The target is acyl-coenzyme A thioesterase 13 from Microbotryomycetes.

Target sequence: MAASKAFVERVWQSFLKNAGHDANSFGHLKVTQVPKPGVVEAEMVVKQHQINRVGSLHGGLTSSLVDSMGSLALSSRGLWMTGVSTDINVTFVRAAPLGETVRLQAQVIGQGKTLAYTRVEMFSTKTGKLLAYGSHTKYIALALKSEQNVKFSEDGETQVE

Starting minibinder sequence: GLRMSVNADDPKVAAFVRELMRDIADEYRDFFGGEDSPVVLDANAIPVEGGYFLQIHVVAYDADADDLDDDDGVIVEHNLNFPVPFAEINQ

Computed backbone of the complex, before any changes:
Amino acid sequence: MAASKAFVERVWQSFLKNAGHDANSFGHLKVTQVPKPGVVEAEMVVKQHQINRVGSLHGGLTSSLVDSMGSLALSSRGLWMTGVSTDINVTFVRAAPLGETVRLQAQVIGQGKTLAYTRVEMFSTKTGKLLAYGSHTKYIALALKSEQNVKFSEDGETQVE
Amino acid sequence: GLRMSVNADDPKVAAFVRELMRDIADEYRDFFGGEDSPVVLDANAIPVEGGYFLQIHVVAYDADADDLDDDDGVIVEHNLNFPVPFAEINQ
């Protein structure tokens, strides 16, 4: 397993540990790939507790997935603490019905000394069609100072610090 | 192109926020627009327990925009809201 993927999985487990919002809302989300630092893919089956009253994935949960997936994309670049959200935008394109498996891809678009900007897209695994997309801006100045941060090789295969 | 406005109750806080906004503008040019993209930022710094809560409105424009009071050149617009502790301000 690539070092970057292993680190992302540890960060994801740390999100779940306190049995809070991530655990209760989409704790069954599975990180599937980290092709390189800055890109994280995950999958999730839409379950009963996640639907709105018409049987589709609740828009609030989609927004929370944009939040958490953007944070995991940053973790794939070696950040243990992934900063604080300053802005989240979500556009809903198609419904994700109960029982459907969705695929999410999160990507770090830009990262500086104060901010990181991530993009998240969600697709139906059945049809391949886009269901939603969003962006998530994070203030990372304090997170960049954490002693728990690591560095990876360019392909994410090895931890170099 | 950089236009900044800061509303803060303490000159030291205002100075910290202005420096932060310059960094944010550079990052927005890097992320979205490019070296010549104008950026307009307006900030409120609200005192809270342990520090300040910052509200920063950021608009980045296409490099060819000639009227920054018009929406036609806008490539991205965000409201960035986050706390900053006293320790970070007083560094």
């Amino acid at each position: 397993m690539a070092a970057s993927k292993a680190f992302v999985e540890r960060v994801w487990q740390s999100f779940l540990k306190n049995a809070g919002h991530d655990a209760n809302s989409f704790g069954h989300l599975k990180v599937t790939q980290v092709p390189k630092p800055g890109v994280v893919e995950a999958e999730m089956v839409v379950k009963q507790h996640q639907i709105n009253r018409v049987g589709s994935l609740h828009g609030g949960l989609t927004s929370s997935l944009v939040d958490s997936m953007g944070s995991l994309a940053l973790s794939s670049r070696g950040l243990w603490m992934t900063g604080v959200s300053t802005d989240i935008n979500v556009t809903f394109v198609r419904a994700a019905p109960l029982g459907e498996t969705v695929r999410l891809q999160a990507q770090v678009i830009g990262q500086g000394k104060t901010l990181a900007y991530t993009r998240v897209e969600m697709f139906s695994t059945k049809t391949g069609k886009l269901l939603a997309y969003g962006s998530h801006t994070k203030y990372i100045a304090l997170a960049l100072k954490s002693e728990q941060n690591v560095k990876f090789s360019e392909d994410g295969e090895t931890q170099v610090e | 192109g950089l236009r900044m406005s800061v509303n803060a109750d303490d000159p030291k806080v205002a100075a910290f926020v202005r420096e932060l906004m310059r960094d944010i503008a550079d990052e927005y040019r890097d992320f979205f627009g490019g070296e010549d993209s104008p950026v307009v930022l307006d900030a409120n710094a609200i005192p809270v327990e342990g520090g300040y809560f910052l509200q920063i409105h950021v608009v980045a424009y296409d490099a060819d925009a000639d009227d920054l009071d018009d929406d036609d050149g806008v490539i991205v617009e965000h409201n960035l809201n986050f706390p900053v502790p006293f320790a970070e301000i007083n560094q």

All structures and binding effects described here are computed predictions, not measurements.

## Design 1: N79K

Problem: Does N79K improve or worsen binding to the target?

Solution: Neither; it is predicted to be neutral. On binder strand 4, asparagine and lysine alike only graze target Thr86 and Asp87, so the added charge seems to find no firm partner. The starting design remains the reference, the best so far.

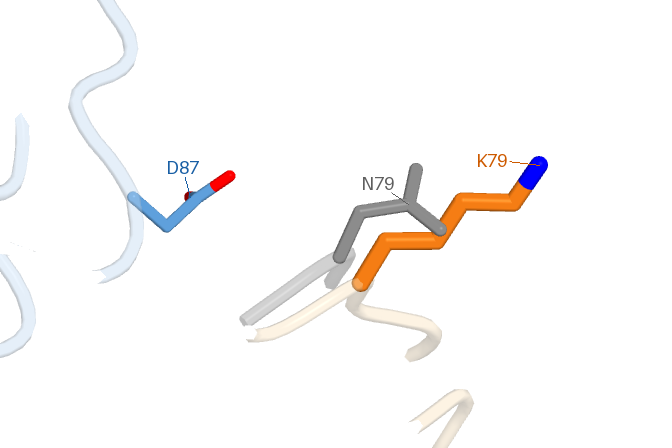
N79K beside target Asp87, with the old side chain gray, the new one orange and the target blue. Only one of the repeated predictions is pictured each time, with dashes for its possible hydrogen bonds; the text counts only contacts that most of the models share.

## Design 2: N81G

Problem: Would the N81G variant bind less well than the reference?

Solution: No, it is predicted to bind better, and N81G is kept. Binder Asn81 on strand 4 makes a backbone hydrogen bond to target Thr86, whereas glycine only brushes target Ser85 and Thr86. However, binder Val84 gains contact with target Tyr139. Glycine's flexibility may let the strand settle differently.

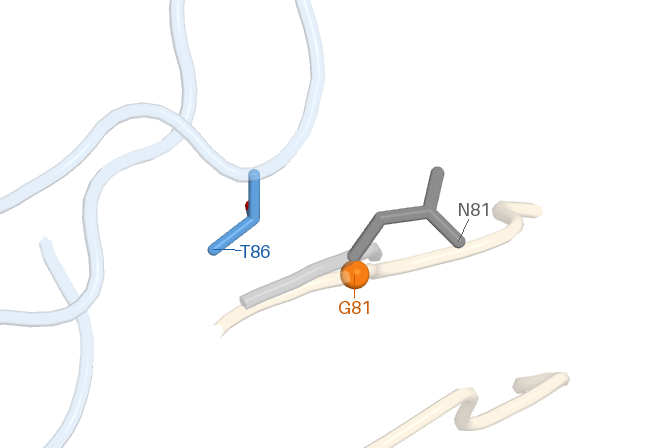
N81G beside target Thr86.

## Design 3: F32M and P83G

Problem: Is the variant with F32M and P83G worse at binding than the reference?

Solution: Yes, far worse in the prediction. Binder Phe32 on helix 1 rests against target Tyr117, while binder Pro83 on strand 4 skims target Val84 and Tyr139. The variant cannot be placed reliably. Lost aromatic packing or a looser backbone could be responsible, and neither mutation is kept.

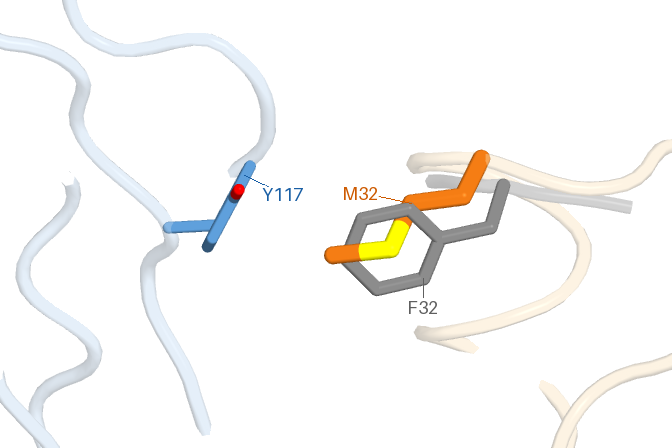
F32M beside target Tyr117.

## Design 4: F82Y

Problem: Suppose we introduce F82Y. What happens to binding?

Solution: Predicted binding decreases, so the reference stands. Either ring on strand 4 meets target Thr86 and Tyr139, but binder Asp23 loses its packing against target Thr114, as does binder Val84 against target Tyr139. Accommodating the added hydroxyl may shift the binder.

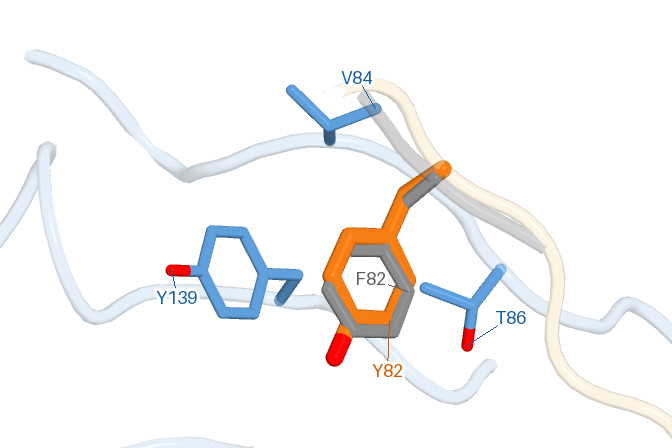
F82Y among target Val84, Thr86 and Tyr139.

## Design 5: Q91Y

Problem: How would you characterise the binding outcome of Q91Y?

Solution: Predicted binding is essentially unchanged, and the reference stays. Gln91, in the binder's terminal loop, grazes target Lys145, and tyrosine finds no lasting partner. A large ring seems to offer little without a surface to cover.

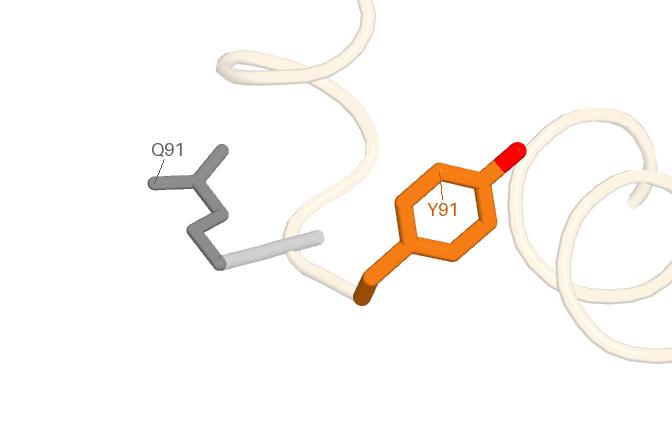
Q91Y, with the old binder laid onto the new pose and no target residue near enough to draw.

## Design 6: E27L and L80N

Problem: Do E27L and L80N together improve or worsen binding?

Solution: They greatly worsen predicted binding and are dropped. Binder Glu27 on helix 1 hydrogen-bonds to the backbone of target Lys113, Thr114 and Leu115, and to the threonine's side chain. Binder Leu80 on strand 4 lies against target Thr86. Leucine's side chain cannot make those bonds, and asparagine removes hydrophobic surface. Either could matter, but no dependable pose emerges.

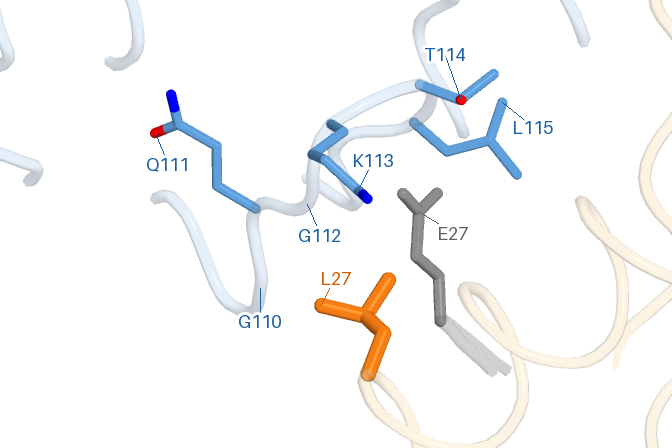
E27L beside the target stretch from Gly110 to Leu115.

## Design 7: V84F

Problem: Would the V84F variant bind less well than the reference?

Solution: Yes, it is expected to bind less well, so valine stays. Binder Val84 on strand 4 sits against target Tyr139. Phenylalanine is also hydrophobic but may be too bulky here, although its placement is too uncertain to show a clash.

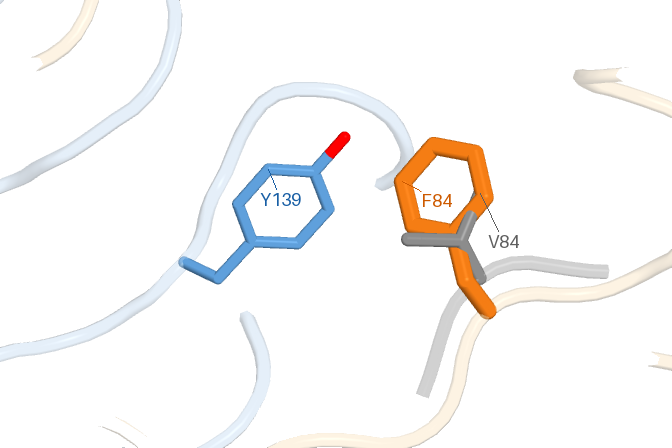
Binder mutation V84F beside target Tyr139.

## Design 8: F31H

Problem: Is the F31H variant worse at binding than the reference?

Solution: Yes, it is predicted to be far worse and is discarded. Binder Phe31 on helix 1 covers target Gly110, Gln111, Leu115 and Tyr117. Histidine yields no trustworthy pose; its smaller, more polar ring probably suits this patch poorly.

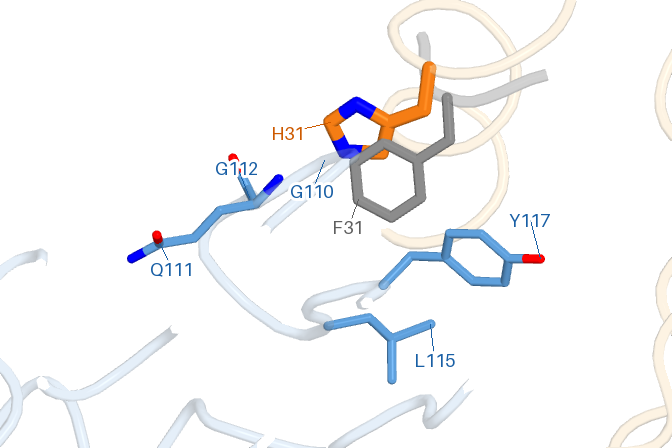
F31H among target Gly110, Gln111, Gly112, Leu115 and Tyr117.

## Design 9: F16W and I24M

Problem: What happens to binding if we introduce F16W and I24M?

Solution: Predicted binding increases, and both helix 1 mutations join the reference. Binder Phe16 has no stable target contact, while the larger tryptophan just reaches target Tyr139. Binder Met24 retains isoleucine's contact with target Leu115. Extra reach or more flexible packing may help, but their contributions cannot be separated.

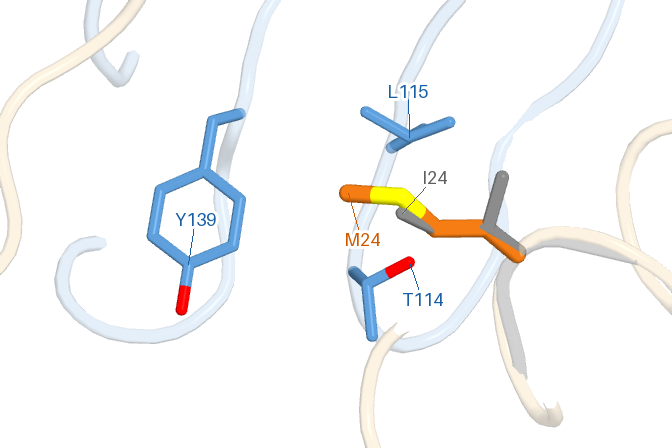
I24M among target Thr114, Leu115 and Tyr139.

## Design 10: F32H

Problem: How would you characterise the effect of F32H on binding?

Solution: Predicted binding is severely impaired, so phenylalanine stays. Binder Phe32 leans on target Tyr117, whereas the histidine variant has no reliable placement. Aromaticity alone seems insufficient; this contact probably favors a hydrophobic ring.

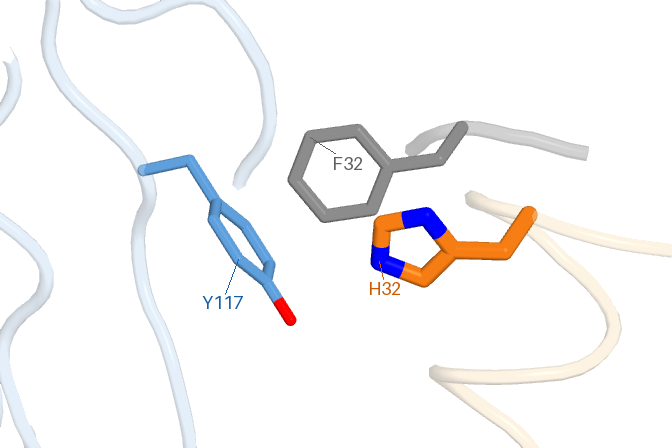
F32H beside target Tyr117.

## Design 11: V84S

Problem: Does V84S improve or worsen binding?

Solution: It sharply worsens predicted binding and is dropped. Small, polar serine probably cannot replace binder Val84 against target Tyr139, though the variant's pose is uncertain. Together with V84F, this suggests that both size and hydrophobicity matter.

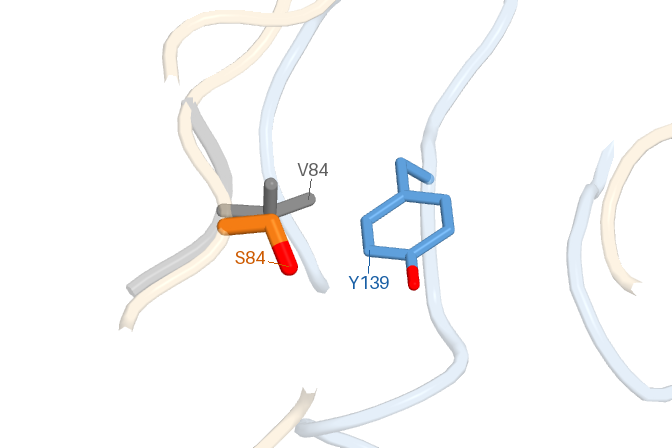
Binder mutation V84S beside target Tyr139.

## Design 12: D23Y

Problem: Would the D23Y variant bind less well than the reference?

Solution: Yes, modelled binding is weaker, and aspartate stays. Binder Asp23 on helix 1 contacts target Lys113 and Thr114, forming a salt bridge with the lysine. Tyrosine preserves the packing but loses the bridge, suggesting that charge matters more here than bulk.

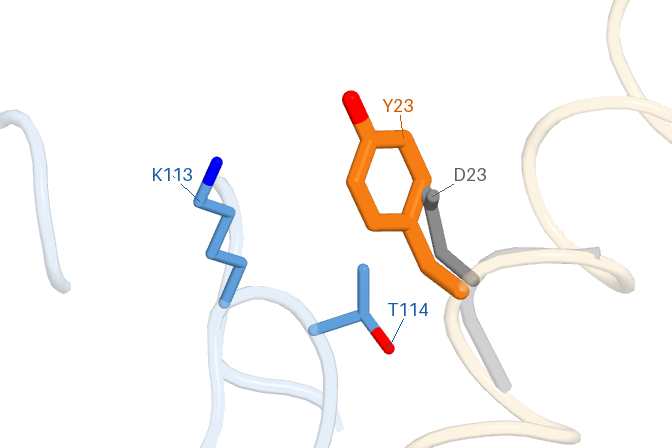
D23Y beside target Lys113 and Thr114.

## Design 13: H78Q

Problem: Is the H78Q variant worse at binding than the reference?

Solution: No, it is predicted to be better and becomes the reference. Binder His78 on strand 4 rests on target Tyr117; glutamine instead hydrogen-bonds to target Asp87 and Thr137. Its flexible amide, both donor and acceptor, appears better matched to these polar neighbours.

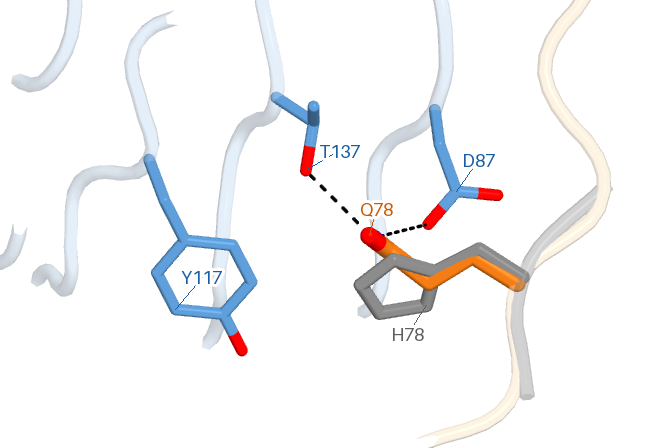
H78Q among target Asp87, Tyr117 and Thr137.

## Design 14: V76K

Problem: Suppose we introduce V76K. What happens to binding?

Solution: Computed binding increases, and V76K is carried forward. Binder Val76 on strand 4 has no persistent target contact, while lysine lies against target Tyr117 and hydrogen-bonds to it. A long hydrocarbon stem with a charged tip plausibly supplies the reach and chemistry for both.

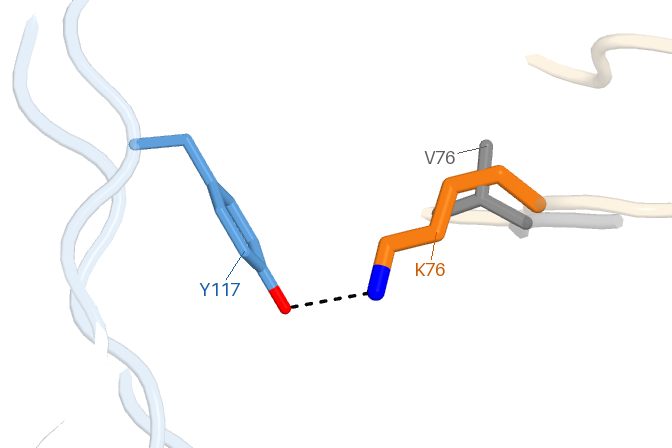
V76K beside target Tyr117.

## Design 15: K76Y

Problem: How would you characterise the binding outcome of K76Y?

Solution: Predicted binding is greatly impaired, so lysine stays. Like binder Lys76, tyrosine both packs against target Tyr117 and hydrogen-bonds to it. The contacts do not explain the loss.

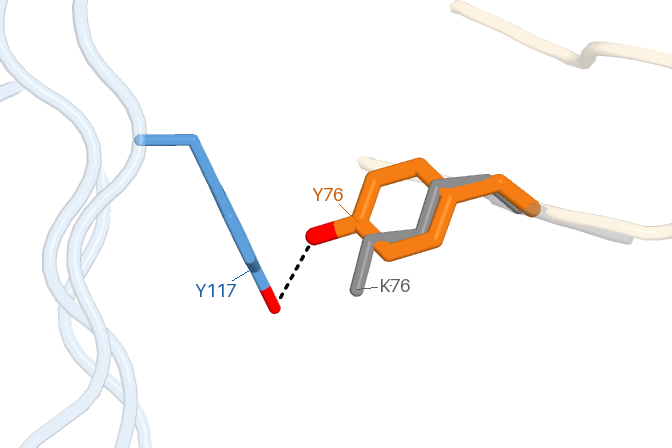
K76Y beside target Tyr117.

## Design 16: K76F

Problem: Does K76F improve or worsen binding?

Solution: It worsens predicted binding and is not kept. Phenylalanine retains packing against target Tyr117 without the hydrogen bond, while binder Gln78 gains packing against target Asp87 and Thr137. Since K76Y keeps the bond yet suffers a larger loss, lysine's charge or flexibility may be what counts.

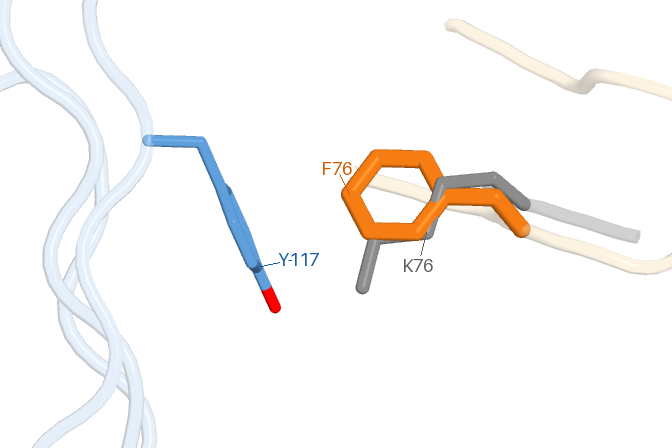
K76F beside target Tyr117.

## Design 17: G81N and F82Y

Problem: Would the variant with G81N and F82Y bind less well than the reference?

Solution: Yes, far less well by prediction, so both are dropped. In this reference, binder Gly81 has a backbone hydrogen bond to target Thr86, which asparagine loses. Binder Tyr82 preserves phenylalanine's contacts, but binder Val84 and Pro85 lose their packing against target Tyr139 and Leu142, respectively. Designs 2 and 4 suggest that both mutations contribute.

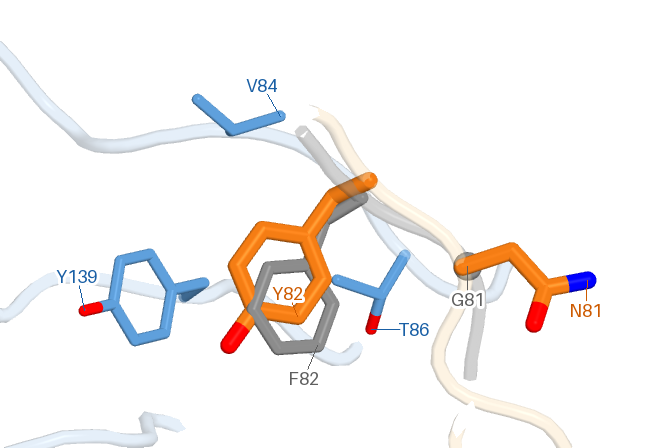
F82Y and G81N near target Val84, Thr86 and Tyr139.

## Design 18: W16I and F31S

Problem: Is the variant with W16I and F31S worse at binding than the reference?

Solution: Yes, it is predicted to be far worse and is discarded. Binder Trp16 only brushes target Tyr139, whereas binder Phe31 spans target Gly110, Gln111, Leu115 and Tyr117. Losing the latter ring is a plausible cause, given F31H, but the pose is uncertain and neither mutation is isolated.

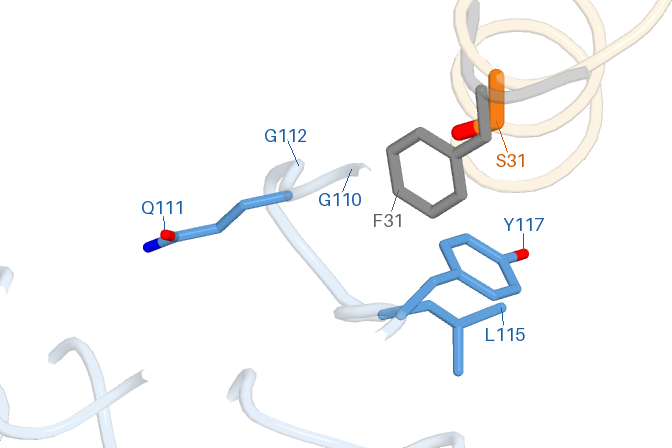
F31S among target Gly110, Gln111, Gly112, Leu115 and Tyr117.

## What this target wants

The best design is Design 14, carrying F16W, I24M, V76K, H78Q and N81G. It is predicted to bind far better than the start, with a confidently modelled interface.

Final sequence: GLRMSVNADDPKVAAWVRELMRDMADEYRDFFGGEDSPVVLDANAIPVEGGYFLQIHVVAYDADADDLDDDDGVIKEQNLGFPVPFAEINQ

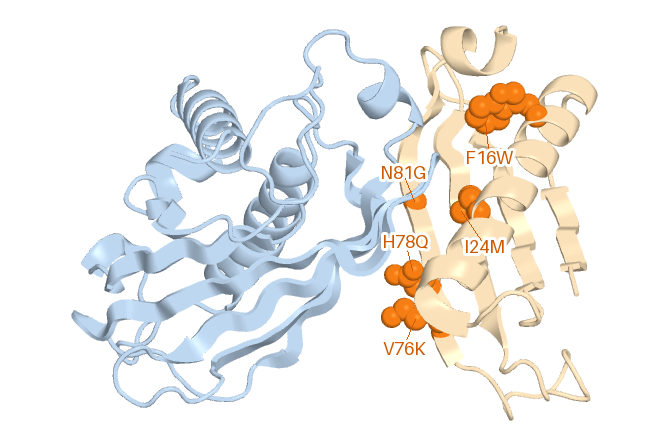
The final complex, with the target pale blue, the binder pale orange and side chains that differ from the start as orange spheres.

On binder helix 1, the predictions favor hydrophobic rings at Phe31 and Phe32, against target Tyr117. They also favor acidic Asp23 to pair with target Lys113, while binder Glu27 hydrogen-bonds to the backbone around that loop. Binder Trp16 and Met24 are supported only as a pair.

On binder strand 4, they favor flexible, polar Lys76 and Gln78 for hydrogen bonding, glycine at 81, and hydrophobic Phe82 and compact Val84 against target Tyr139. Binder Leu20, Tyr28, Leu80, Pro85 and Glu88 also line the interface, though none is tested alone.

The predictions disfavor histidine at binder positions 31 and 32, aromatic rings at 76, an added hydroxyl at 82, bulky or polar replacements at 84, and losing the salt bridge at 23.